Side chains at the interface of a minibinder and a bZIP helix

A glutamine sits among the leucines and valines of a long target helix, a polar side chain on a largely greasy surface. Our target is a bZIP transcription factor from Halobacteriales, possibly just one domain of it, and our binder is a three-helix protein of 83 residues. Every structure and outcome here is a computed prediction, untested by experiment.

Here is the target: MGLTSTANTVSKLSDLAEKLYKRVEAIRKQVEGMTETVDNTNERVARLEDELAEQRALVEALAAESGVDVEATLDDLDDPGVDVETDDPEA

And here is the starting binder: SELKRKMRKAERLQKIADRLHKKIKKKLKALAVGDEDELDDIQDGDKTLKSIMRNNLDLLEDIAKSLGNPAAIAASKRLKRRS

Modelled complex:
Amino acid sequence: MGLTSTANTVSKLSDLAEKLYKRVEAIRKQVEGMTETVDNTNERVARLEDELAEQRALVEALAAESGVDVEATLDDLDDPGVDVETDDPEA
Amino acid sequence: SELKRKMRKAERLQKIADRLHKKIKKKLKALAVGDEDELDDIQDGDKTLKSIMRNNLDLLEDIAKSLGNPAAIAASKRLKRRS
Repeated sequence: MGLTSTANTVSKLSDLAEKLYKRVEAIRKQVEGMTETVDNTNERVARLEDELAEQRALVEALAAESGVDVEATLDDLDDPGVDVETDDPEA
Repeated sequence: SELKRKMRKAERLQKIADRLHKKIKKKLKALAVGDEDELDDIQDGDKTLKSIMRNNLDLLEDIAKSLGNPAAIAASKRLKRRS
């Protein structure tokens, strides 16, 4: 009774330890994957900030060359109907 | 008039891209403090932002060609290669 019960208890503890180890390893892999995704996303957003600034400079330069009033157009982005009065409807 | 319509559209698209980028940066701060739900929104927003920027660069190249501005044509093409 004592030796056989002790062997069964040790075997059950070993199985539980293995299951716990596998759970911890799965969690570690999930955390590692999320960290990599966040880092990659941060790098992409930072690169887009620089590209967006260059594109904005190009928009402003071409607006000045074409004679479009940038400030009047851009301030009304929250209002979808604002551009109606700036176009000639009979062109 | 068609040139000015294209230029107004390019300015509107640029403003939308600027606002979307700002929103994405706010969502990155929420993700950094553990709001995992923001990750999908950030990834979708990034794809949308790239699409808006690419469409606007196509429009800006057309505008630059209409104005006869070779430096702006080259700048538009250079920015497309980086995206």

Each step makes substitutions in the binder and is compared with the incumbent, the best design so far.

We begin with arginine 5 to methionine, alanine 10 to glycine and arginine 82 to tyrosine. Following these substitutions, the target is predicted to be bound far worse. Arg5 has no steady partner, while Ala10 and Arg82 only graze the target's Val59 and Glu51. The variant cannot be placed reliably. Glycine may destabilize the first helix, but we cannot separate the three effects.

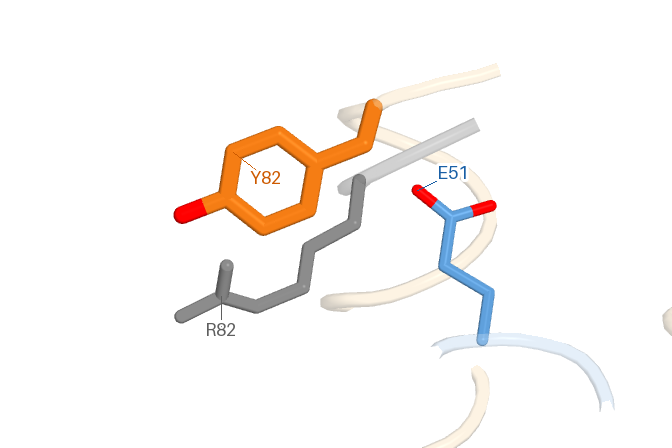
Arginine 82 to tyrosine, laid onto the earlier pose near target Glu51, with the old side chain gray, the new one orange and target residues blue. The close-ups each come from a single predicted structure, whose polar contacts are dashed; the description keeps to bonds found in a majority of the models.

Next comes aspartate 18 to glutamate. With it included, the binder is expected to outbind the incumbent by a wide margin. Both acids form a salt bridge with the target's Arg56, but glutamate also lies against Leu52, and the binder's Glu11 gains its own bridge to that arginine. The extra methylene probably lets the charge reach comfortably while covering nonpolar surface. This becomes the incumbent.

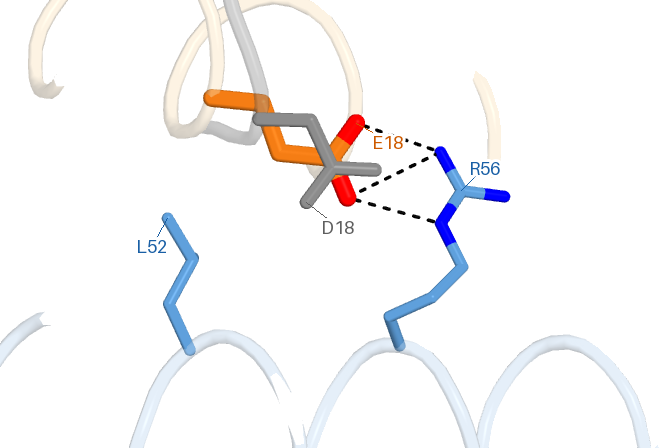
Aspartate 18 to glutamate, with target Leu52 and Arg56.

The variant with lysine 15 to glutamine is predicted to preserve affinity. Either side chain rests on the target's Leu74, so the charge seems to matter little. We keep lysine.

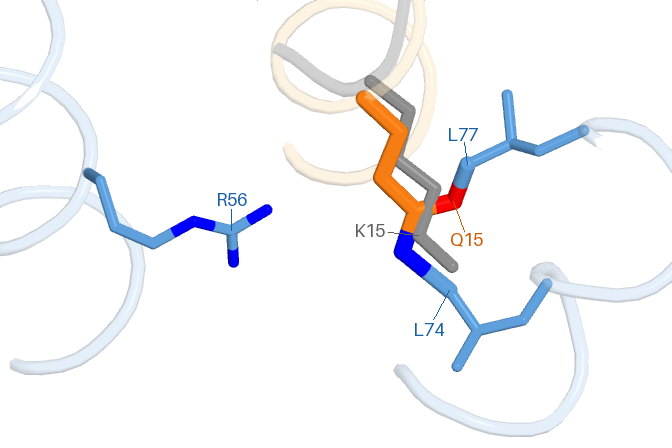
Lysine 15 to glutamine, with target Arg56, Leu74 and Leu77.

For glutamine 14 to tryptophan, the computed call is worse. Gln14 hydrogen-bonds to the target's Gln55, our opening glutamine, and touches Val59. Tryptophan gives up both interactions, though it keeps a hydrogen bond to the backbone of target Leu52. Binder Glu18 also loses its salt bridge, suggesting that the bulky ring disturbs its neighbors.

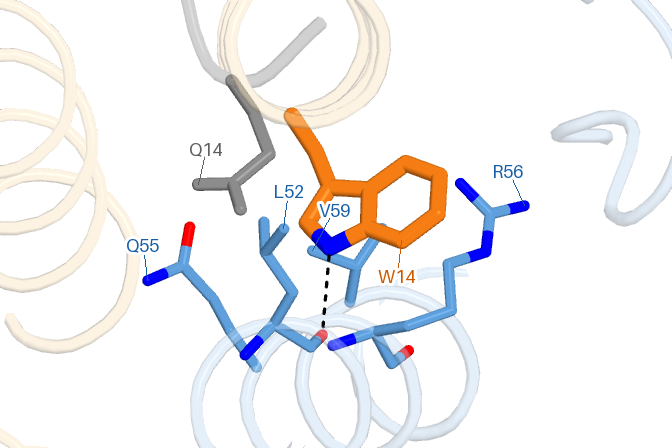
Glutamine 14 to tryptophan, with target Leu52, Gln55, Arg56 and Val59.

The alanine 64 to phenylalanine variant, set against the incumbent, is modelled as a far weaker binder. Alanine's methyl group sits against the target's Leu62, and with phenylalanine no dependable complex emerges. There is probably no room for a ring.

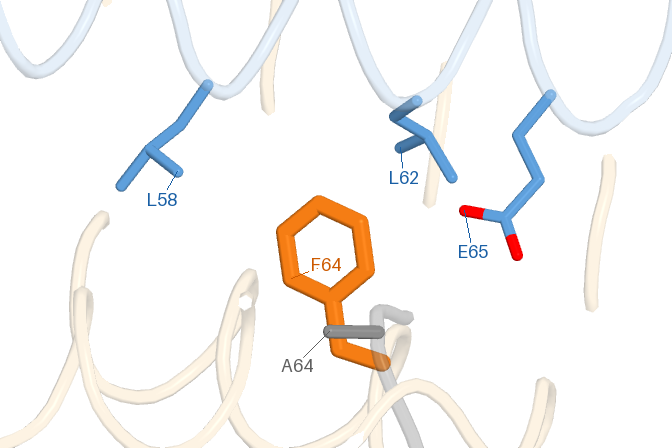
Alanine 64 to phenylalanine, with target Leu58, Leu62 and Glu65.

Following histidine 21 to glutamate, predicted binding is about as good as before. Histidine touches the target's Val45, Glu49 and Leu52. Glutamate loses the valine and brings a negative charge close to Glu49, so the contacts do not explain this tolerance. Histidine stays.

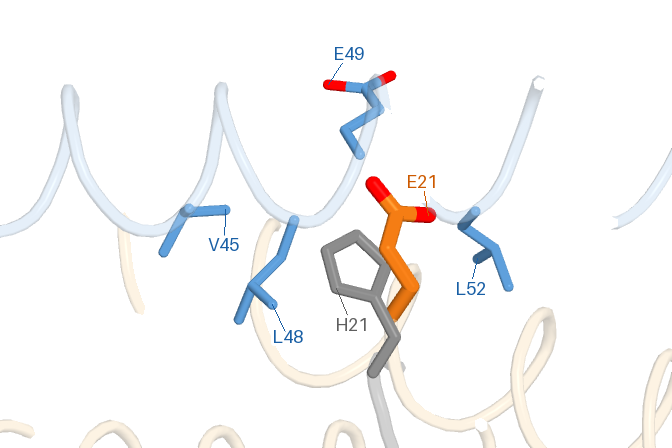
Histidine 21 to glutamate, with target Val45, Leu48, Glu49 and Leu52.

With lysine 4 to arginine, the binder is expected to track the incumbent closely. Both long, positive side chains lean on the target's Val68, apparently doing the same job. We retain lysine.

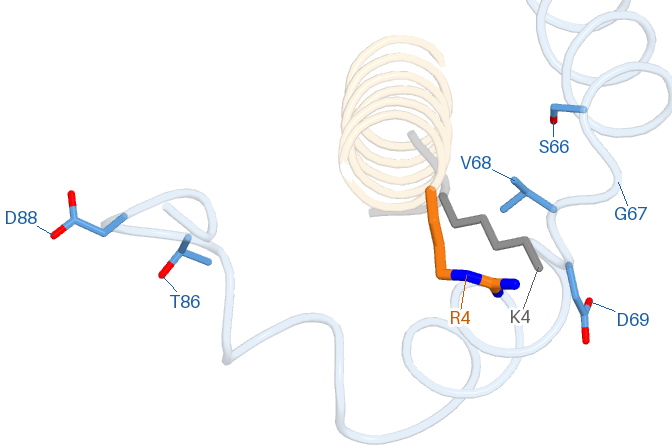
Lysine 4 to arginine, with target residues including Ser66, Val68 and Asp69.

A variant combining histidine 21 to asparagine, glutamate 36 to proline and leucine 57 to phenylalanine is predicted to lower affinity sharply. Asn21 keeps only the target's Leu52, Pro36 all but loses the contact with target Met34, and Phe57 meets target Gln55 as leucine does. Binder Gln14 loses its hydrogen bond to that glutamine. Thinner packing or proline's constraint on the second helix could contribute, but no single substitution can be blamed.

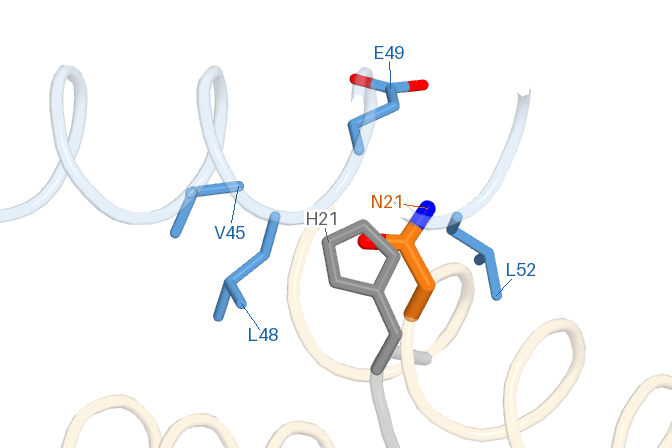
Histidine 21 to asparagine, with target Val45, Leu48, Glu49 and Leu52.

For methionine 53 to serine, the predicted verdict is worse. Methionine spreads across the target's Glu51, Leu52 and Gln55, whereas serine offers only a hydrogen bond to Gln55. That bond apparently cannot make up for the lost packing.

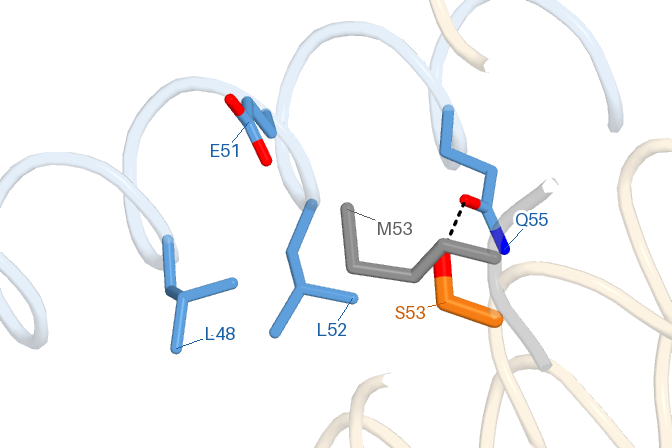
Methionine 53 to serine, with target Leu48, Glu51, Leu52 and Gln55.

Now take lysine 25 to tyrosine, lysine 50 to tryptophan and asparagine 56 to methionine. Set against the incumbent, this is a far weaker binder in the prediction. Beforehand, Lys25 pairs with target Glu49, Lys50 rests on target Leu48, and Asn56 scarcely reaches the target. Afterward, the binding arrangement is too uncertain to read. The missing salt bridge and the added bulk are both plausible causes.

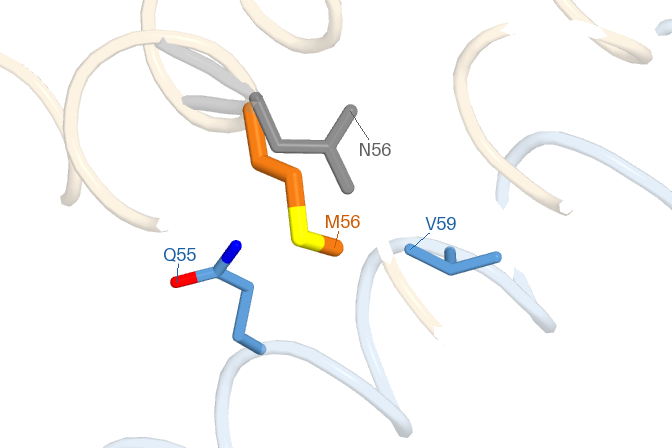
Asparagine 56 to methionine, laid onto the earlier pose near target Gln55 and Val59.

Following glutamate 11 to isoleucine, the target is predicted to be bound better. Glutamate bridges to the target's Arg56 and touches Val70. Isoleucine surrenders the bridge but covers Val70, Thr73 and Leu74. Burying this mostly nonpolar patch seems to outweigh the losses, which include the hydrogen bond from binder Gln14 to target Gln55. We carry Ile11 forward.

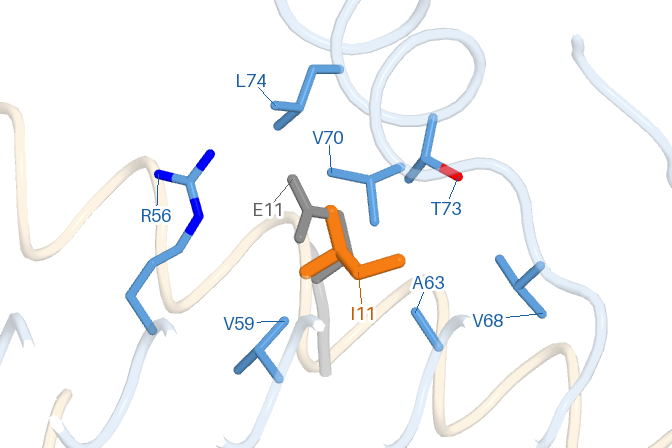
Glutamate 11 to isoleucine, with target residues including Arg56, Val70, Thr73 and Leu74.

With isoleucine 16 to lysine included, we expect the binder to stay level with this new incumbent. Isoleucine merely brushes the target's Leu77 and lysine finds no lasting partner, which suggests a peripheral position. Isoleucine remains.

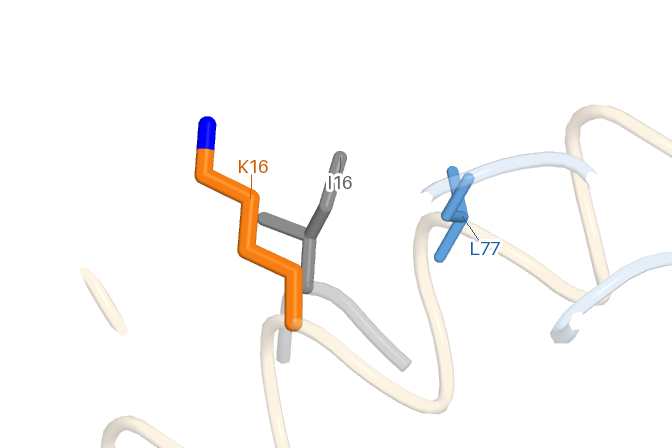
Isoleucine 16 to lysine, with target Leu77.

Arginine 12 to glutamate is computed to be affinity-preserving. Arginine touches the target's Thr73 and bridges to Asp76, while glutamate lies against Leu77 instead. The bridge may be worth little, or the new packing may offset its loss. The incumbent stands.

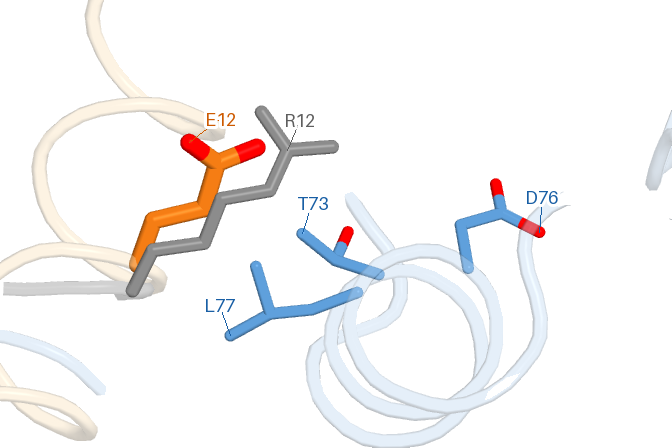
Arginine 12 to glutamate, with target Thr73, Asp76 and Leu77.

For lysine 4 to histidine, isoleucine 11 to valine and glutamate 36 to tryptophan together, the computed call is no real difference. His4 adds a hydrogen bond to the backbone of target Ser66, Val11 keeps isoleucine's three partners, and Trp36 reaches target Val38 as well as Met34. More contacts need not mean a better design, and we adopt none of these substitutions.

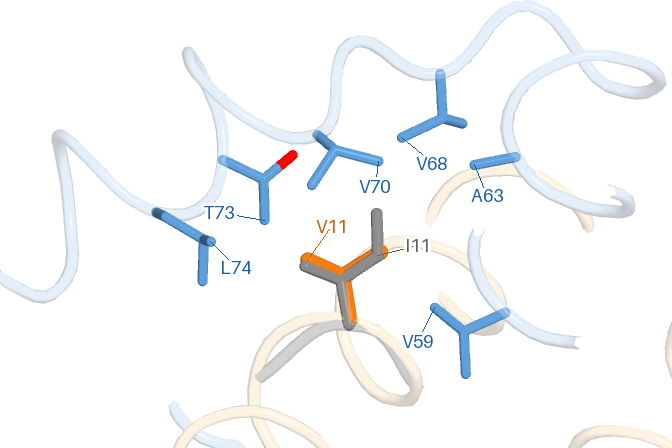
Isoleucine 11 to valine, with target residues including Val70, Thr73 and Leu74.

The variant with lysine 15 to tryptophan, aspartate 46 to isoleucine and lysine 50 to isoleucine, set against the incumbent, is predicted to be a stronger binder. Trp15 offers a broader surface to the same target residues, Leu74 and Leu77. Ile46 trades a salt bridge with the target's Arg44 for packing against Arg44 and Val45. Ile50 stays on target Leu48 and removes a positive charge near that arginine. Greater nonpolar burial and less repulsion are likely reasons, though the credit belongs to the group. All three join the incumbent.

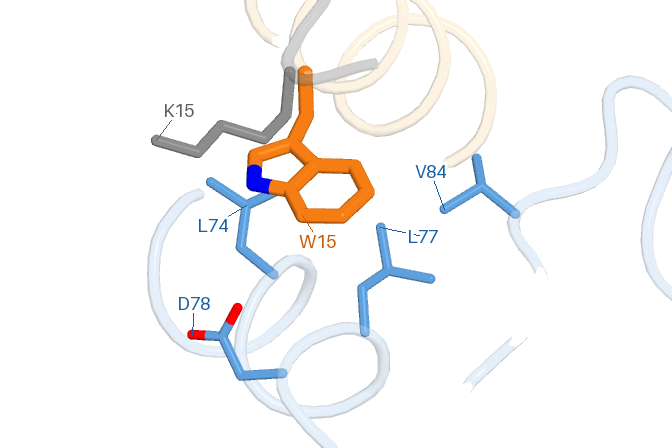
Lysine 15 to tryptophan, with target Leu74, Leu77, Asp78 and Val84.

Following leucine 67 to lysine, modelled binding is about the same. Both side chains lie against the target's Glu65, and lysine adds a hydrogen bond to its backbone, perhaps too exposed to water to count for much. We keep leucine.

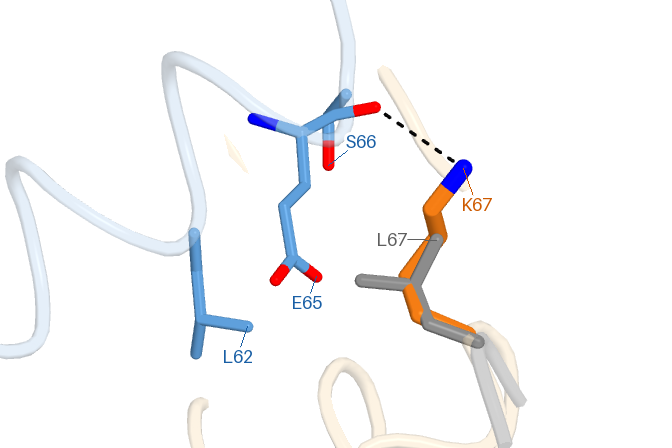
Leucine 67 to lysine, with target Leu62, Glu65 and Ser66.

The best design overall therefore carries Ile11, Trp15, Glu18, Ile46 and Ile50. It is predicted to bind far better than the start, with a confidently modelled interface.

Its sequence is: SELKRKMRKAIRLQWIAERLHKKIKKKLKALAVGDEDELDDIQDGIKTLISIMRNNLDLLEDIAKSLGNPAAIAASKRLKRRS

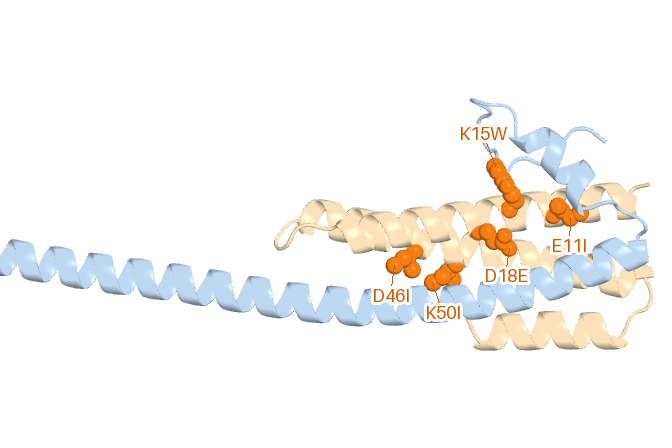
The whole final complex, with the target pale blue, the binder pale orange and side chains that differ from the start as orange spheres.

So what does this target want? The predictions favor nonpolar coverage along its helices. On the binder's first helix, that means a branched hydrophobic residue at 11 for the target's Val70 and Leu74. On the second, it means a long nonpolar side chain at 53 beside target Leu52. Tryptophan at 15 and isoleucines at 46 and 50 are favored as a set. Binder Met7 and Leu60 cover the target's Val59 and Leu62, though neither is varied here.

Within that surface, the predictions favor a few well-placed polar groups: glutamate over aspartate at binder position 18, facing target Arg56, and glutamine over tryptophan at 14, facing target Gln55. Binder positions 4, 12, 16 and 67 tolerate the alternatives tried. The changes to avoid are large rings at 14 and 64 and a small polar residue at 53. Helical glycine or proline and the loss of binder Lys25 also deserve caution, although that evidence comes only from combined substitutions.